Researcher: The target is a bacterial BrnT family toxin: MRGVADQDFRLVFGRTRIDYDPAKETANRKKHGYSLESAVHLLERIMLPTGGPLHHAVSDAFQENGETRHQHMSVDDNWQVVFMVTTMRPDETVRVISFRRAHETERERFRELTGYRER

The starting minibinder is: QPPKFFGANLSNRANLKARASGNRLVLESKNGKLVIDWDKKKKIAKVELFDKKGKKVFEKDIKLQIPDYKSPEWLFLLVLANVSPELEKLLASQ

Predicted starting complex, target first:
């Protein structure tokens, strides 16, 4: 999955940084088969208003473990619906804390929200 | 209780340019522009859409339940989902 150069992202969004915890990368990949790094690249492309079509769903903020979190659904480079959870850190960093293939019920909700169906 | 989701569907973003400064985000194309201003005190995103002649053709205040942020990235996604049909009209179907 191709990301966006940090300098290009900064020109549009200023100080916003999207990252992940490298200590969590192995666990997410083992549990879900997706890398957190690839989720960062996907979110960077979604946040930039350039390129092709956008199908994306984002949740209201919710509190978990003393953090403000959002859930997202989007489409990866293999045209599959993916699910990610992010948190906003105090230093204006958006951190991806999990990334996986969306479950069947989530994919149906994504279709209702965006019109996108896999295949 | 699952969180409420907002969905965005934009058919083409190739001609869209973005500029962010402070609490303001501007999305611009040859067909007009969308201006988003975040008021931290009121927790309101003020959205204005201007046509290519500079005339305001749409405005909406969106109350968002988000923490105080300095950066507009969550405003972009949440606002985008709230005004996706209007923004799609701005974008050229290419």
């Amino acid at each position: 999955m191709r990301g966006v150069a940090d300098q290009d992202f900064r020109l549009v969004f200023g100080r916003t940084r999207i990252d992940y915890d490298p200590a969590k990368e192995t666990a997410n990949r083992k549990k879900h088969g997706y890398s957190l790094e690839s989720a960062v690249h996907l979110l960077e492309r979604i946040m930039l208003p350039t390129g092709g079509p956008l199908h994306h769903a984002v949740s209201d903020a919710f509190q978990e473990n003393g953090e403000t979190r959002h859930q997202h659904m989007s489409v990866d480079d293999n045209w599959q619906v993916v699910f990610m959870v992010t948190t906003m850190r105090p230093d204006e960093t958006v951190r991806v804390i999990s990334f996986r293939r969306a479950h069947e019920t989530e994919r149906e909700r994504f279709r209702e929200l965006t019109g996108y169906r896999e295949r | 209780q699952p969180p409420k989701f907002f969905g965005a569907n934009l058919s083409n973003r190739a001609n869209l340019k973005a500029r962010a400064s402070g609490n303001r985000l501007v999305l611009e194309s040859k067909n007009g522009k969308l201006v988003i201003d975040w008021d931290k005190k009121k927790k309101i995103a003020k959205v204005e859409l201007f046509d290519k002649k500079g005339k305001k053709v749409f405005e909406k205040d969106i109350k968002l339940q988000i923490p105080d942020y300095k950066s507009p990235e969550w405003l972009f996604l949440l606002v985008l989902a709230n005004v996706s049909p209007e923004l799609e009209k701005l974008l050229a179907s290419q």

Modeller: All structures and outcomes here are computed rather than measured, with each effect judged by comparing predicted interfaces.

Researcher: The first candidate changes the binder from N to V at position 9, where the first strand hydrogen-bonds to the backbone of target T114. What happens?

Modeller: It is expected to be a weaker binder, and has no reliable placement on the target. Valine's side chain cannot hydrogen-bond, which may explain the loss. The starting sequence remains the working design.

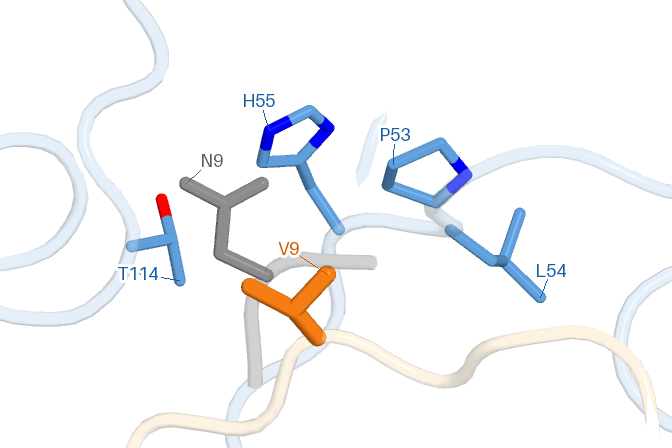
N to V at position 9, with the old side chain gray, the new one orange, and target P53, L54, H55 and T114 blue. Each close-up shows one of several predicted models, with close polar atoms joined by dashes; the text counts only contacts that most of the models share.

Researcher: Binder E73, in the helix, hydrogen-bonds to target T16 and lies against T16, M47 and V94. What about E to Y at position 73?

Modeller: Predicted binding is about the same, so E73 stays. Tyrosine loses the hydrogen bond but keeps those neighbours, and small contact gains elsewhere may compensate.

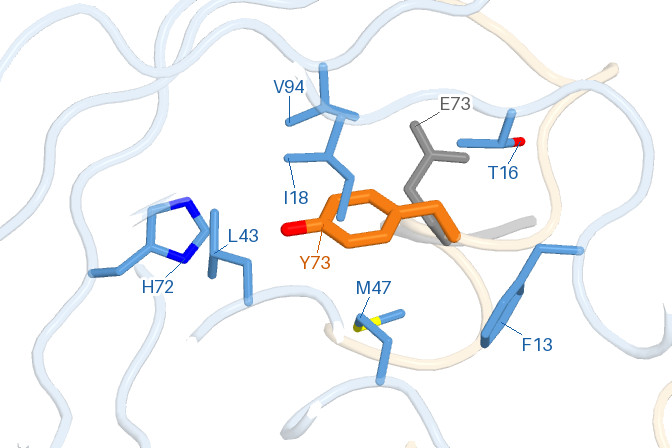
E to Y at position 73, with target residues including T16, M47 and V94.

Researcher: And G to E at position 7? This strand glycine only grazes target H56, A57, L113 and T114.

Modeller: A much weaker binder is expected, with no dependable bound arrangement. Glycine probably lets the strand approach where a long, charged side chain cannot fit, so sparse contact need not mean spare room.

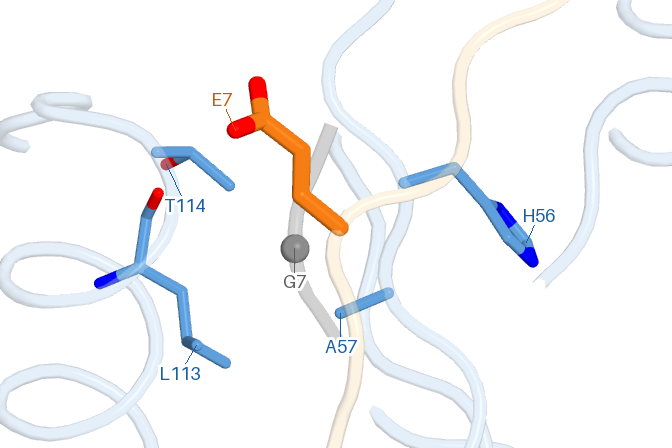
G to E at position 7, beside target H56, A57, L113 and T114.

Researcher: Binder K70 sits in a loop against target E92. How does K to S at position 70 fare?

Modeller: This candidate is expected to be a stronger binder and becomes the working design. Serine touches target M88, while binder Y69 gains target R89 and P90. The shorter side chain may let the loop settle closer.

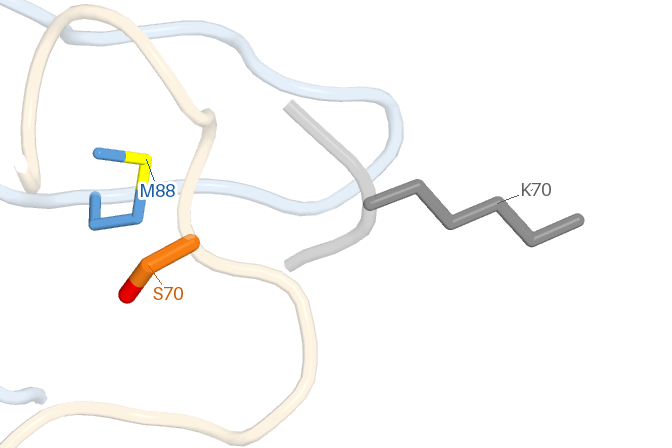
K to S at position 70 near target M88, with the old binder overlaid on the new pose.

Researcher: Binder F5, on the first strand, nestles among target A57, V58, S59, Q71, H72, M73 and L113. What does F to S at position 5 do?

Modeller: It is expected to give a far weaker binder, and no trustworthy complex emerges. A small, polar serine presumably cannot fill the partly hydrophobic pocket that the ring occupies.

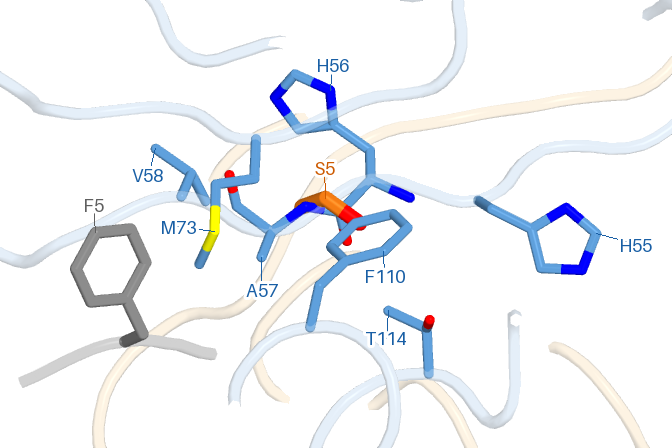
F to S at position 5, overlaid on the earlier pose near target A57, V58 and M73.

Researcher: Suppose F to W at position 5 comes with F to Y at position 6. Binder F5 occupies that pocket, while F6 pairs backbones with target V58 and touches D60.

Modeller: Together they are expected to make a much stronger binder, and both enter the working design. Tryptophan keeps the pocket contacts and reaches target F83. Tyrosine preserves the backbone pairing and adds a hydrogen bond to target D60. Fuller packing and the new hydroxyl could both help, but their contributions cannot be separated.

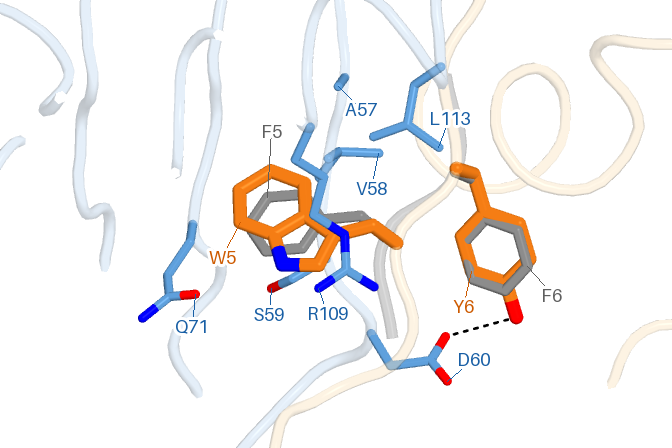
F to W at position 5 and F to Y at position 6, with target A57 through D60, Q71, R109 and L113.

Researcher: In the binder's helix, N82 hardly reaches target D60. What about N to R at position 82?

Modeller: The prediction is a stronger binder, so R82 is carried forward. Arginine forms a salt bridge with target D60, and its length and positive charge probably suit that acidic site.

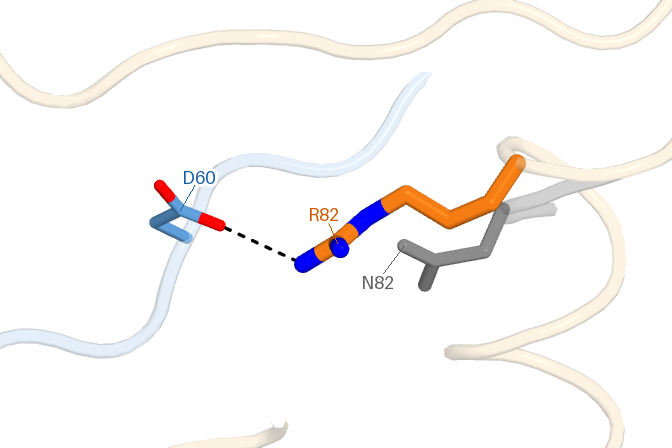
N to R at position 82, with target D60.

Researcher: Binder Y69 rests against target M88, R89 and P90. How does Y to W at position 69 compare?

Modeller: No real change in binding is expected, and Y69 stays. Tryptophan keeps target M88, trades R89 and P90 for E92, T93 and V94, and hydrogen-bonds to E92. The exchange appears roughly even.

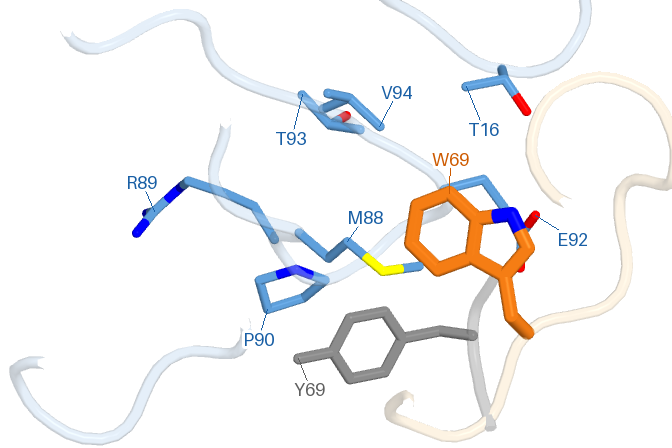
Y to W at position 69, with target residues including M88, P90, E92 and V94.

Researcher: Take A to Q at position 8 with F to Y at position 76. Binder A8 pairs backbones with target H56, while the helix's F76 now lacks a consistent target contact.

Modeller: This pair is expected to be a far weaker binder. Glutamine retains the backbone bond, tyrosine meets target F9, and binder E73 loses target F13. These modest changes do not explain the size of the drop or identify which substitution causes it.

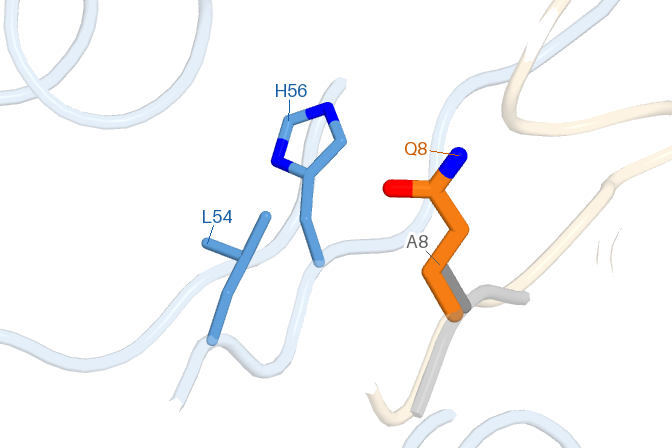
A to Q at position 8, beside target L54 and H56.

Researcher: What of W to F at position 5 with R to Y at position 13? Binder W5 fills its pocket. Binder R13, in a loop, hydrogen-bonds to the target backbone at L48, P49, G51 and G52, and touches T50 and L54.

Modeller: Expect a much weaker binder. Phenylalanine gives up target F83 and R109, tyrosine finds no lasting contact, and binder N9 loses target T114. Reduced pocket filling and lost loop bonds may both contribute.

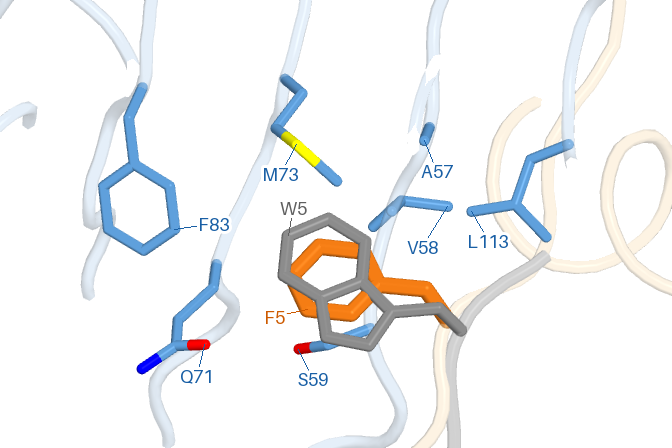
W to F at position 5, among target residues including M73, F83 and L113.

Researcher: Next door in that loop, binder A14 makes a backbone hydrogen bond with target G51. What follows from A to L at position 14?

Modeller: The candidate is predicted to be a far weaker binder and cannot be placed with confidence. Leucine may be too bulky where the two loop backbones meet.

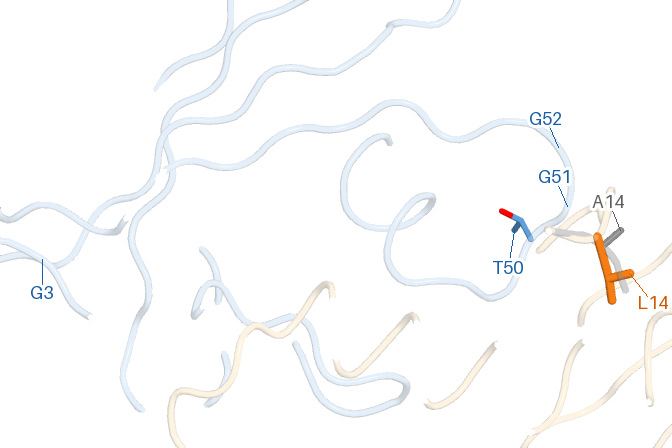
A to L at position 14, with target G3, T50, G51 and G52.

Researcher: Binder N9 now touches and hydrogen-bonds to target H55 and T114. How about N to Y at position 9?

Modeller: A much weaker binder is expected, and its position on the target is uncertain. Since valine also fares poorly, the site seems to prefer asparagine's compact, polar amide.

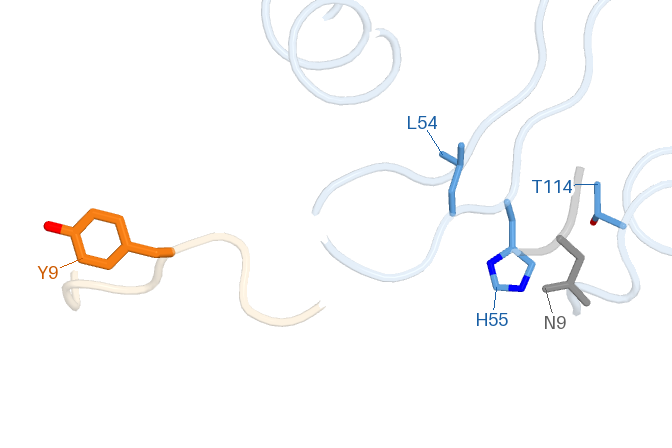
N to Y at position 9, overlaid on the earlier pose beside target L54, H55 and T114.

Researcher: Consider K to V at position 4 with R to I at position 82. Both old residues engage target D60, the loop's K4 through its backbone and R82 through the salt bridge.

Modeller: The result is expected to be a far weaker binder. Valine keeps the backbone pairing and lies against target D60, but isoleucine makes no persistent contact, and binder Y6 also loses D60. Losing these polar interactions is a plausible cause, though neither substitution is isolated.

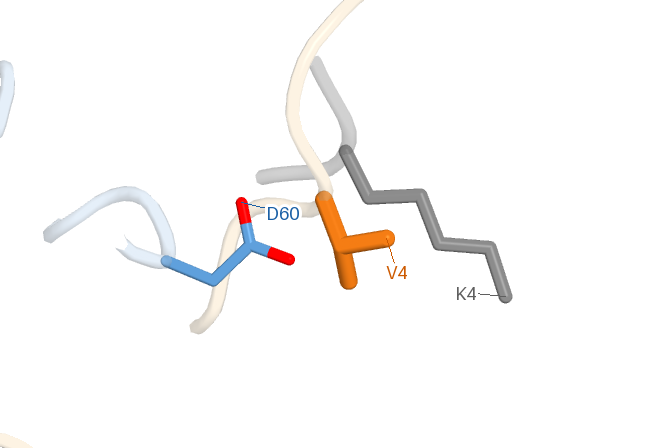
K to V at position 4, with target D60.

Researcher: What about R to H at position 13 alone, where arginine bonds along the target loop from L48 to G52?

Modeller: That is predicted to make a much weaker binder. Histidine retains only target L54, and binder N9 loses target T114. It probably lacks the reach and array of hydrogen-bond donors that let arginine engage several backbone carbonyls.

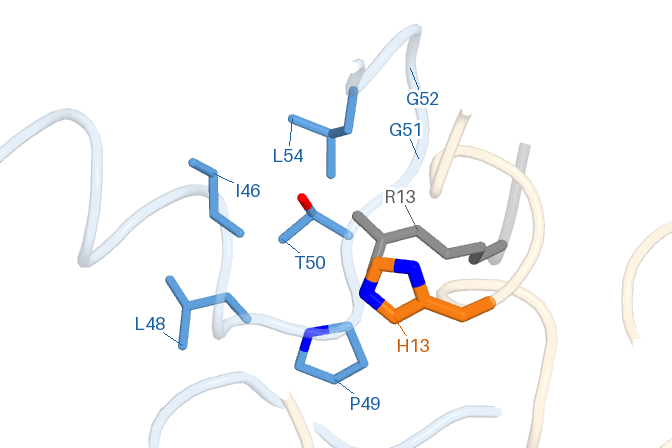
R to H at position 13, with target I46, L48 through G52, and L54.

Researcher: Another candidate combines A to N at position 8 and W to I at position 74. Binder A8 pairs with target H56, and the helix's W74 lies against target M47, H72, T86, M88 and V94.

Modeller: It is expected to be a far weaker binder, with no convincing docked structure. Isoleucine may cover too little of that largely hydrophobic patch, or asparagine may disturb the strand. Either or both could be responsible.

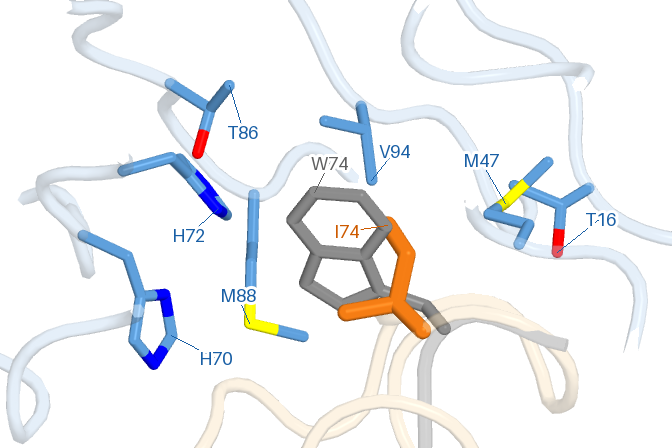
W to I at position 74, overlaid on the earlier pose near target M47, H72, T86, M88 and V94.

Researcher: And L to F at position 10 with S to E at position 11? Binder L10 touches target L54 and pairs with its backbone, while the loop's S11 just brushes target G52 and P53.

Modeller: The prediction is a much weaker binder. Phenylalanine keeps the backbone bond but loses the packing against target L54, and glutamate only skims target P53 and H55. That lost packing may matter, but the contacts do not settle the cause.

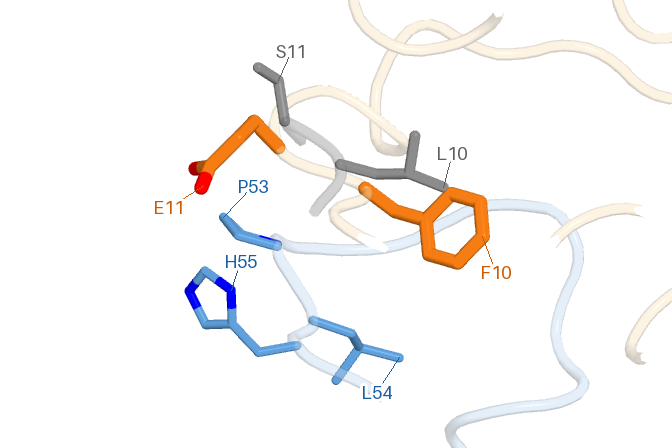
L to F at position 10 and S to E at position 11, with target P53, L54 and H55.

Researcher: Back at binder Y69, against target M88, R89 and P90, what does Y to F at position 69 do?

Modeller: It is expected to bind about equally well, so the working design keeps tyrosine. Phenylalanine touches target T16, M88, E92, T93 and V94. All three aromatic residues reach M88, suggesting a tolerant site where the hydroxyl is dispensable.

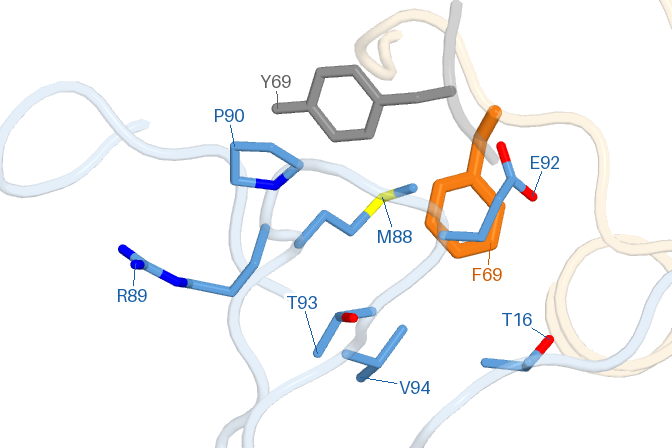
Y to F at position 69, with target residues including T16, M88, E92 and V94.

Researcher: How does R to F at position 13 fare, given arginine's bonds to the target loop at L48 to G52?

Modeller: A weaker binder is expected. The binder shifts, its new ring meets target F9, and its N9 loses target T114. Binder Y69 gains hydrogen bonds to the backbone of target R89 and T93, perhaps partly offsetting the loop bonds that phenylalanine cannot supply.

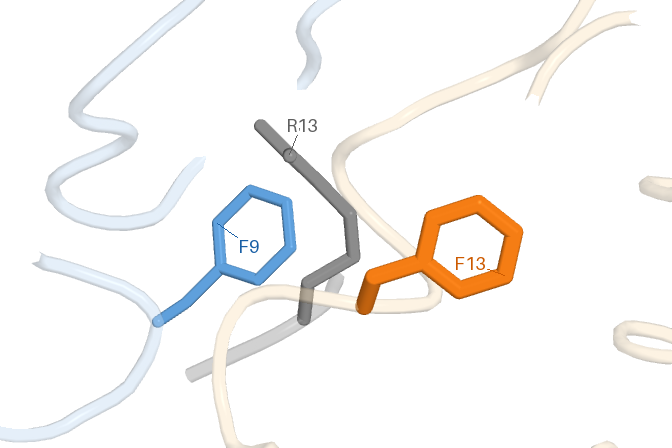
R to F at position 13 near target F9, with the old binder overlaid on the new pose.

Researcher: Which design comes out best overall?

Modeller: The one carrying F to W at position 5, F to Y at position 6, K to S at position 70 and N to R at position 82. Its interface is confidently modelled, and it is expected to be a much stronger binder than the start.

Its sequence is: QPPKWYGANLSNRANLKARASGNRLVLESKNGKLVIDWDKKKKIAKVELFDKKGKKVFEKDIKLQIPDYSSPEWLFLLVLARVSPELEKLLASQ

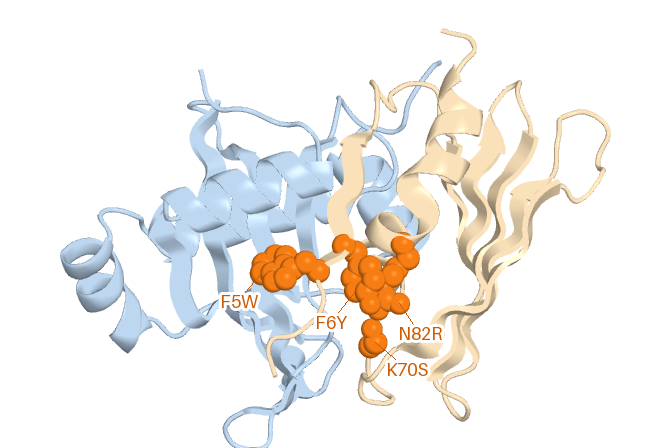
The whole final complex, with the target pale blue, the binder pale orange and side chains that differ from the start as orange spheres.

Researcher: What does this target want from a binder?

Modeller: The predictions favor backbone pairing of binder positions 4, 6, 8 and 10 with target D60, V58, H56 and L54. Along that stretch they prefer a large aromatic at 5, best as tryptophan alongside tyrosine at 6, with glycine at 7 and asparagine at 9. In the following loop, they favor arginine at 13 to bond with the target backbone, and a small alanine at 14.

Elsewhere on the binder, they accept phenylalanine, tyrosine or tryptophan at 69 and glutamate or tyrosine at 73. They prefer serine to lysine at 70, and favor arginine at 82 opposite target D60.

They argue against a small polar residue at 5, added bulk at 7 or 14, valine or tyrosine at 9, and rings at 13. Keeping binder A8, L10 and W74 also looks prudent, although that evidence comes only from paired substitutions.